# Nanobody changes against a Leifsonia siderophore-interacting protein

The target is the siderophore-interacting protein C-terminal domain-containing protein from Leifsonia.

Target sequence: MPAHFLLVGDETDLPVLQPLVSRLPVDAYGQIYLEVRDGMDAMIWPVPPGIQVTWLVRGDRHAARGDLAMRAVAAWIDEWMPEAMGEEQAPFVMWLGCRGNTRADAVFGDLGARIESRRAHPGAA

Starting nanobody, numbered sequentially along the chain: QVQLVESGGGLVQAGGSLRLSCAASGRTLSTYVVGWFRQAQGKEREFVATIRWSTGITYYTNSVKGRFTISRDDATNTVYLQMNSLKPEDTAIYYCAAFEVPDRLYGAVYPFMDYWGQGTQVTVSS

Backbone model:
């Protein structure tokens, strides 16, 4: 049963993200959002065919680190959260970085708590 | 390091039940996800069920939902798989597995298992 992945980080998260991405199963599908400064979006990340890597390039010196990633996750929530909270959904796996951005920490913490708050599967009926 | 020892496998008729146990030693499991995988002869190992120790949240593969129940016992550092309404297609070697979940990783983390037991055979006869 394939799992739906959401992996989100900025350049400071690459040491954690690279090992996780290298371990993705071949049937994994979903999104990786990587917020980076200048030019780093040319980096090659070998990923399973169902994984889309989206580079969020912070070229504007007015954008704080993590803001683009936070916006991408907000859009992702609008698209996927009704399905993610359903009883019949595929399993979700999320890594939500950008530590130190207060707005991203709030959004990502809430998303993590919502995913983890689903009830334990009841015993066999 | 975490060591995992499975027990409780055996031969059972279709429609029967078995309870597998996985005793963990070496570390407390409070930051771990622990689960069961199975491998039928000639097939790839597949996810069966996991439990996140800290929250008790479980995930099941679709073919076992409603028939299998994973649970944990803090006092004995043990994970169980109650298997009811067994079918011949449940025949496999069942493996216990564990993964220490890093901060900010959420959800059904079964793709990342690091520690594995030796397995216990379950055979369901028709």
């Amino acid at each position: 049963m394939p799992a739906h992945f959401l992996l989100v980080g900025d350049e400071t998260d690459l040491p954690v993200l690279q090992p996780l991405v290298s371990r993705l199963p071949v049937d994994a599908y979903g999104q990786i959002y990587l917020e980076v400064r200048d030019g780093m979006d040319a980096m090659i990340w070998p990923v399973p065919p169902g994984i889309q890597v989206t580079w969020l390039v912070r070229g504007d010196r007015h954008a704080a680190r993590g803001d683009l990633a936070m916006r991408a996750v907000a859009a992702w929530i609008d698209e996927w959260m009704p399905e993610a909270m359903g009883e019949e959904q595929a399993p979700f796996v999320m890594w939500l970085g950008c530590r130190g951005n207060t707005r991203a920490d709030a959004v990502f913490g809430d998303l993590g708590a919502r995913i983890e708050s689903r009830r334990a599967h009841p015993g066999a009926a | 390091q975490v060591q995992l020892v499975e027990s409780g496998g055996g031969l059972v008729q279709a429609g029967g039940s078995l309870r597998l146990s996985c005793a963990a030693s070496g570390r407390t499991l409070s930051t771990y996800v622990v689960g069961w995988f199975r491998q039928a002869q000639g097939k790839e190992r597949e996810f069966v069920a996991t439990i996140r120790w800290s929250t008790g949240i479980t995930y099941y593969t679709n073919s076992v939902k409603g028939r299998f129940t994973i649970s944990r016992d803090d006092a004995t550092n043990t994970v169980y798989l109650q298997m009811n309404s067994l079918k011949p297609e449940d025949t496999a070697i069942y493996y216990c597995a564990a993964f220490e979940v890093p901060d900010r990783l959420y959800g059904a983390v079964y793709p990342f298992m690091d520690y594995w037991g030796q397995g216990t055979q379950v055979t369901v006869s028709s």

All structures and changes in binding described here come from computation, and none has been measured.

## CDR3 against the target's strands and helices

What do P102D and P111H do together? In the binder's CDR3, P102 has no lasting contact, while P111 rests on target F5 and P25.

Result: The candidate ranks higher, and both changes are kept. D102 hydrogen-bonds to target W95, and H111 retains the proline's partners, although binder R52 lets go of target E116 and binder D103 loses its bond to W95. The aspartate's new bond may help, but neither change is tested alone.

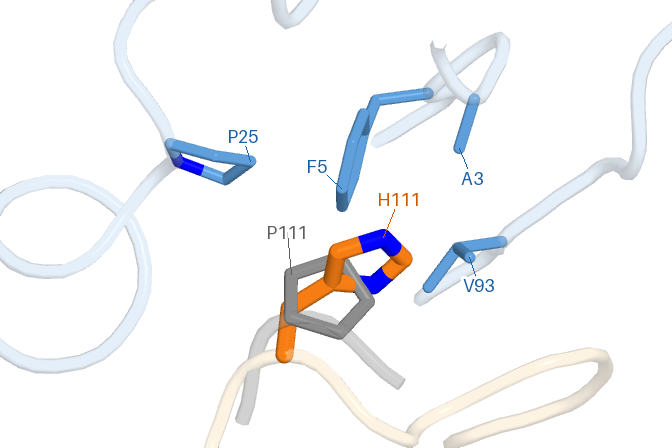
P111H near target A3, F5, P25 and V93, with the old side chain gray, the new one orange and target residues blue. In every panel, a dashed line is a polar contact in that particular model; only those that persist from model to model count as bonds in the text.

How does G107L fare? Binder G107 hydrogen-bonds through its backbone to target E116.

Result: Predicted affinity decreases sharply. Leucine keeps that bond and touches target F92, I115, E116 and R119, but binder A108 loses its backbone bond to F92. The added bulk probably pushes the loop off the target strand.

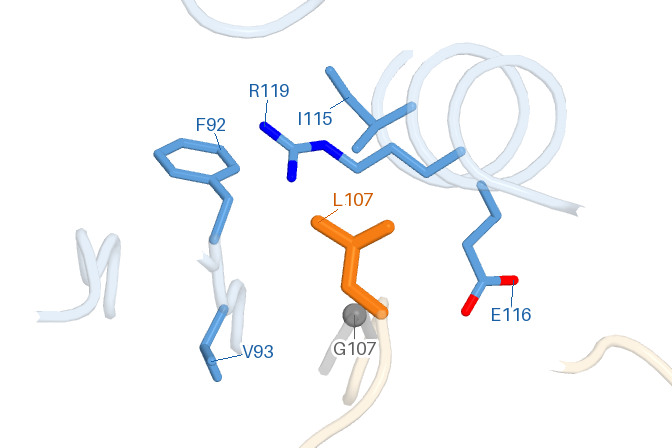
G107L with target F92, I115, E116 and R119.

## Around target L20 and R23

What follows from F99L with F112L? Binder F99 grazes target L20 and R23, while F112 lies against target F5 and R23 and bonds to R23 through its backbone.

Result: The candidate ranks about level with the best design so far and is not kept. L112 holds the backbone bond and meets target F5, L20, L24 and V93, while L99 only brushes R23. Binder H111 trades target F5 and P25 for A3, so gains and losses may cancel.

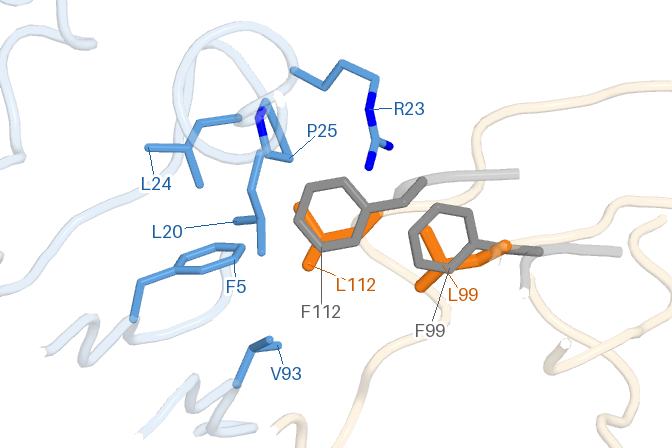
F112L and F99L with target F5, L20, R23, L24 and V93.

What about L105M with M113D? Binder L105 sits against target W95, and the backbone of M113 hydrogen-bonds to target R23.

Result: The modelled interface deteriorates badly. M105 adds target L20 and D113 bonds to the backbone of R23, but the binder shifts and its F112 loses its own bond to R23. A new charge at 113 could disturb the loop, though either change may be responsible.

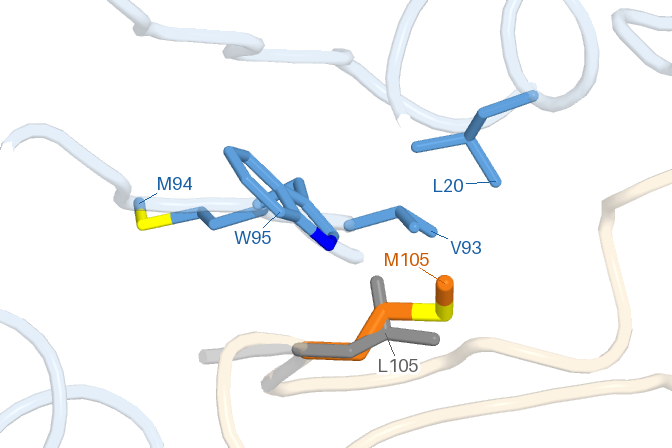
L105M with target L20, V93, M94 and W95.

Does F112W alone make a difference? Binder F112 contacts target F5 and R23, with a backbone bond to the latter.

Result: This candidate is expected to be a stronger binder, and W112 is carried forward. Tryptophan covers target F5, L20, R23 and V93 and hydrogen-bonds to the backbone of L20. Its larger ring likely fills this mostly hydrophobic patch better, while offering an NH donor that phenylalanine lacks.

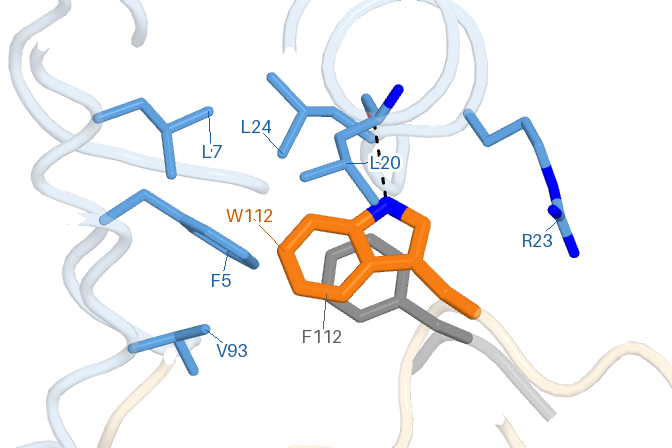
F112W with target F5, L20, R23 and V93.

## Along the target strand from F92 to L96

What does A108E bring? Binder A108 pairs backbone to backbone with target F92.

Result: Predicted affinity is essentially unchanged, so alanine stays. Glutamate preserves the pairing, touches target P91 and forms a salt bridge with target R119. At an exposed edge, that bridge may only repay the cost of displacing water.

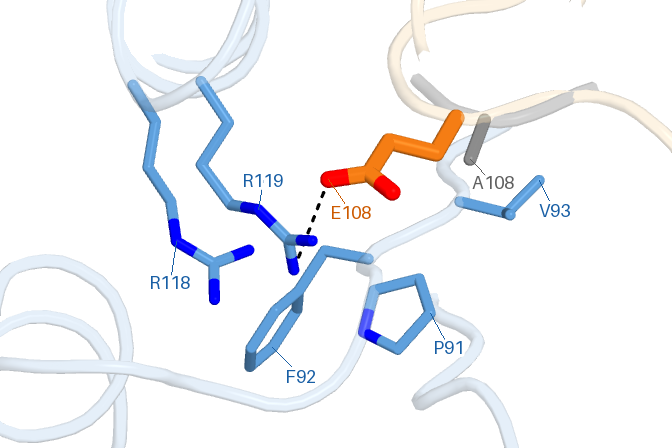
A108E with target P91, F92 and R119.

What happens with R104P? Binder R104 forms a salt bridge with target D13, lies against target W95 and the like-charged R99, and bonds to the backbone of target L96.

Result: It scores far below the best design so far, and no reliable binding pose emerges. Proline removes the polar side chain and the backbone NH, either of which may matter beside this strand.

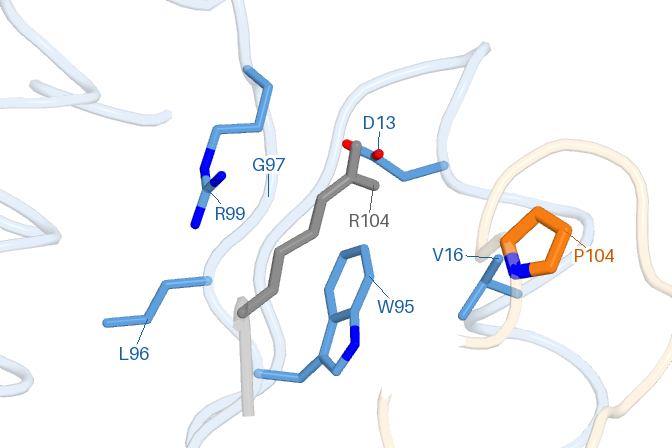
R104P overlaid on the earlier design's pose, with target D13, W95, L96 and R99.

And R104M? It replaces the same binder arginine, which reaches target D13, W95, L96 and R99.

Result: The prediction is for a much weaker binder, again without a dependable pose. Methionine keeps a normal backbone and a long side chain, which suggests that the missing ingredient is polarity.

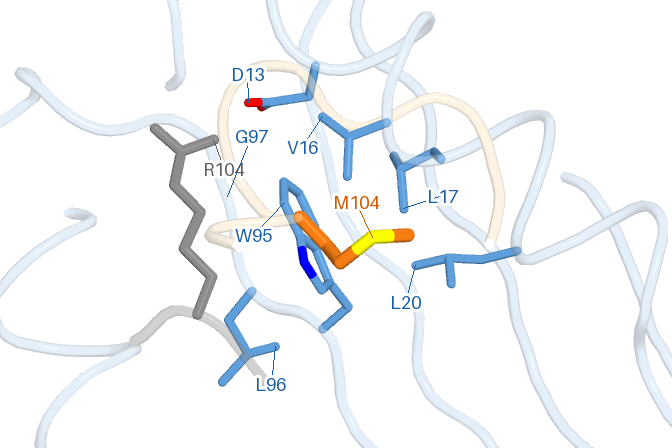
R104M overlaid on the earlier design's pose, with target D13, V16, W95 and L96.

How do F99L and L105R combine? Binder F99 makes only glancing contact with target L20, and L105 leans on target W95.

Result: The candidate ranks far lower. L99 has no stable partner, and R105 still touches target W95, but binder D102 loses its bond to that residue and binder W112 loses packing against target R23. A charge may be unwelcome on this nonpolar surface, although the pair does not isolate it.

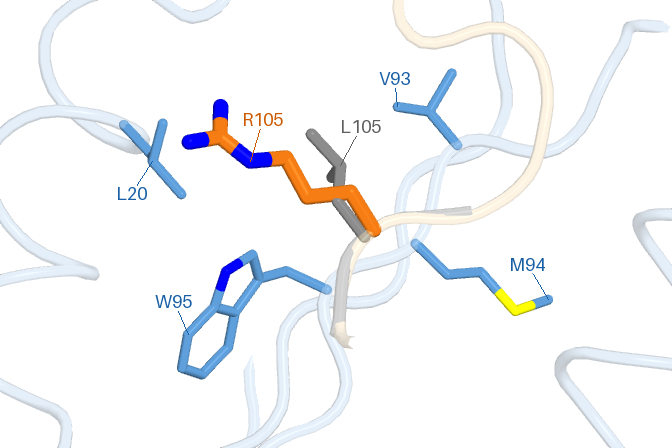
L105R with target L20, V93, M94 and W95.

What comes of R104I with A108L? Binder R104 bridges to target D13 and bonds to L96, while A108 pairs with the backbone of target F92.

Result: Predicted affinity decreases steeply, and the binder's placement becomes uncertain. This fits a need for polarity at 104, though L108 could contribute too.

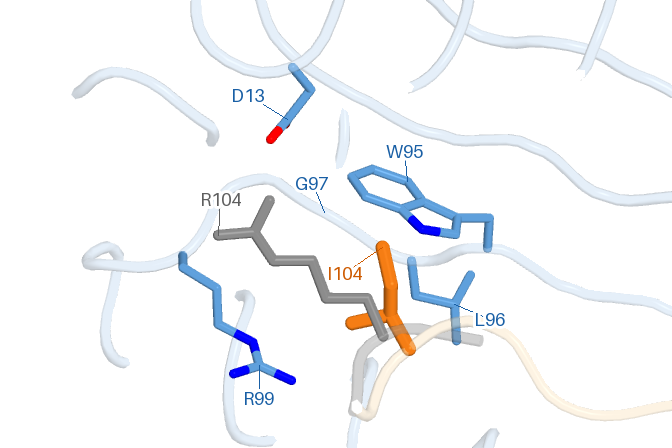
R104I overlaid on the earlier design's pose, with target D13, W95, L96 and R99.

## The flanking arginines of the target

What is the effect of Y59L with D114G? Y59, in the binder's CDR2, rests against target R119, and D114, in CDR3, forms a salt bridge with target R23.

Result: The modelled interface deteriorates greatly. L59 just grazes target H121, G114 holds no contact, and the binder moves, taking its H111 off target F5 and P25. The two original residues may steady opposite sides of the interface, but their shares cannot be separated.

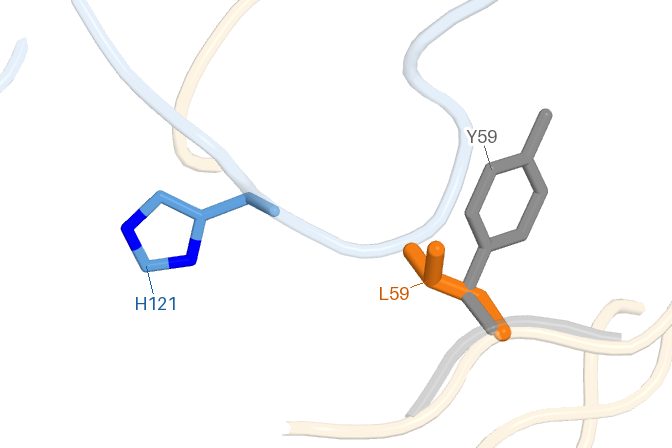
Y59L near target H121, with the old binder overlaid on the new pose.

## The middle of CDR3

Where does R104N with L105F lead? Binder R104 contacts target D13, W95, L96 and R99, and L105 touches target W95.

Result: The pair scores above the best design so far and is adopted. N104 keeps the backbone bond to target L96 and hydrogen-bonds to target R99, while F105 spans target L20 and W95. Salt bridges are lost, from position 104 to target D13 and from binder D103 to R99. Asparagine plausibly supplies polarity without repelling R99, and phenylalanine covers more nonpolar surface, but neither can be credited alone.

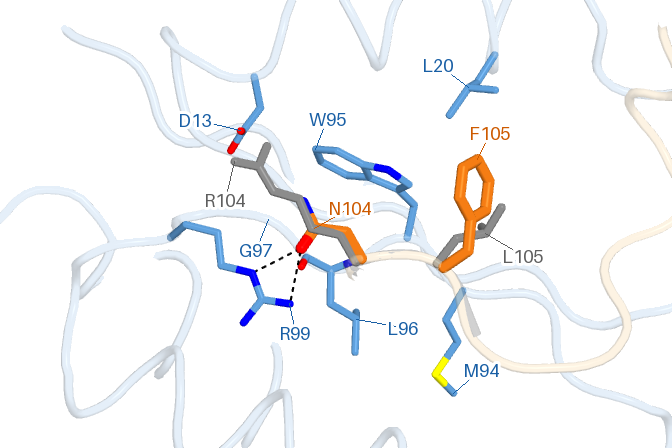
R104N and L105F with target D13, L20, W95, L96 and R99.

How about N104L with F105I? Binder N104 hydrogen-bonds to target L96 and R99, and F105 lies across target L20 and W95.

Result: The candidate ranks much lower, with no trustworthy pose. Leucine resembles asparagine in size but has no hydrogen-bonding side chain, consistent with the other nonpolar residues tried at 104. Losing the ring at 105 may add to the cost.

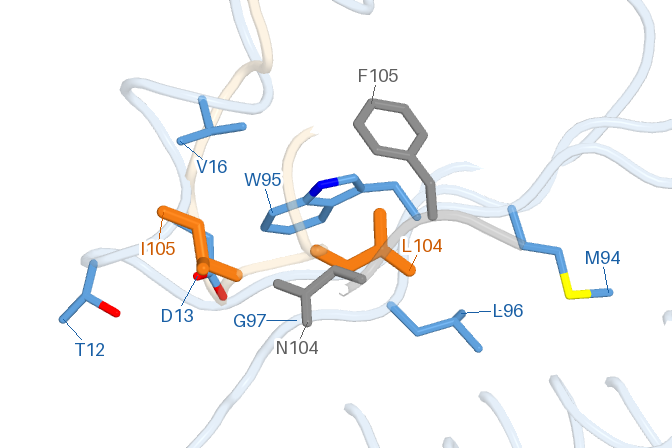
N104L and F105I overlaid on the earlier design's pose, with target D13, V16, W95 and L96.

What does G107L do in the present loop? Binder G107 still offers a backbone bond to target E116.

Result: Once more, a far weaker binder is expected. Leucine retains the bond and touches target F92, M94 and I115. The contacts do not explain the drop, though the loop may need glycine's small size or backbone freedom.

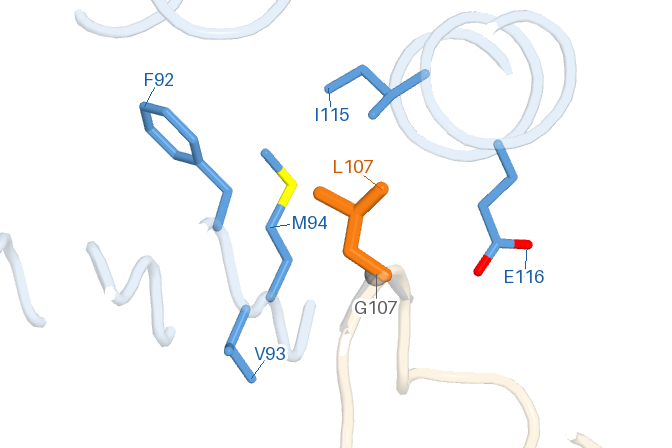
G107L with target F92, M94, I115 and E116.

What if Y106L accompanies G107S? Binder Y106 pairs with the backbone of target M94 and lies against target L96, G112, I115 and E116, while G107 bonds to E116.

Result: This scores well below the best design so far, by a large margin, and the binder finds no convincing pose. Leucine may fill the space between strand and helix less well than tyrosine, and even serine may crowd position 107. Either could be the cause.

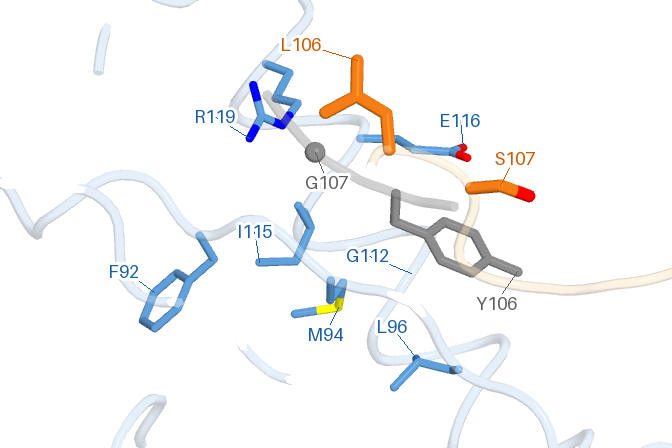
Y106L and G107S overlaid on the earlier design's pose, with target M94, L96, G112, I115 and E116.

## The rim near target R119 and P25

How do Y59Q and H111M compare? Binder Y59 lies against target R119, and H111 against target F5 and P25.

Result: Predicted affinity decreases, and neither change is kept. Q59 hydrogen-bonds to target R119, and M111 adds target V93 to histidine's partners. The contacts give no clear reason, though flexible side chains may settle less readily here than rings.

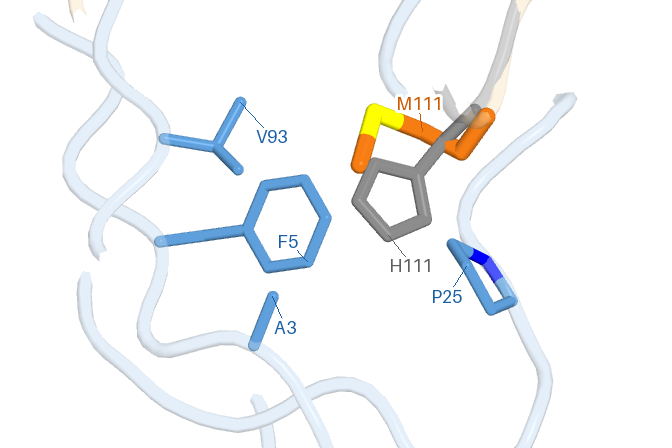
H111M with target A3, F5, P25 and V93.

## What the target wants from a binder

The best design overall carries P102D, R104N, L105F, P111H and F112W. It ranks far above the start, and its interface is predicted with confidence.

Its sequence: QVQLVESGGGLVQAGGSLRLSCAASGRTLSTYVVGWFRQAQGKEREFVATIRWSTGITYYTNSVKGRFTISRDDATNTVYLQMNSLKPEDTAIYYCAAFEVDDNFYGAVYHWMDYWGQGTQVTVSS

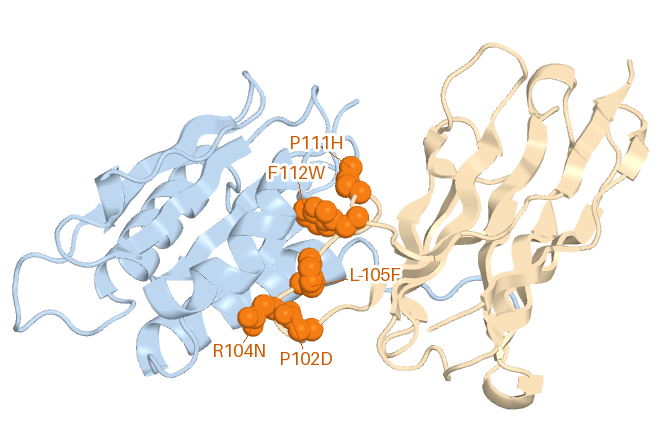
The final complex, with the target pale blue, the binder pale orange and side chains that differ from the start as orange spheres.

The predictions favor a CDR3 whose backbone pairs with the target strand, through binder positions 104, 106 and 108 to target L96, M94 and F92. Position 104 appears to need a polar side chain, with asparagine in the best design, and 107 does best as glycine. Aromatic residues cover the nonpolar surface: binder F105 on target L20 and W95, Y106 between strand and helix, and W112 on target F5, L20 and V93. Of these, only W112 has a benefit shown in isolation.

Around that core, the favored design places binder D102 at target W95, H111 at target F5 and P25, D114 at target R23 and Y59 at target R119. The predictions argue against nonpolar residues at 104 and bulk at 107 and, less certainly because the changes came in pairs, against charge at 105 or 113 and the loss of Y59, Y106 or D114. Extra contacts alone, as with A108E or G107L, do not assure stronger predicted binding.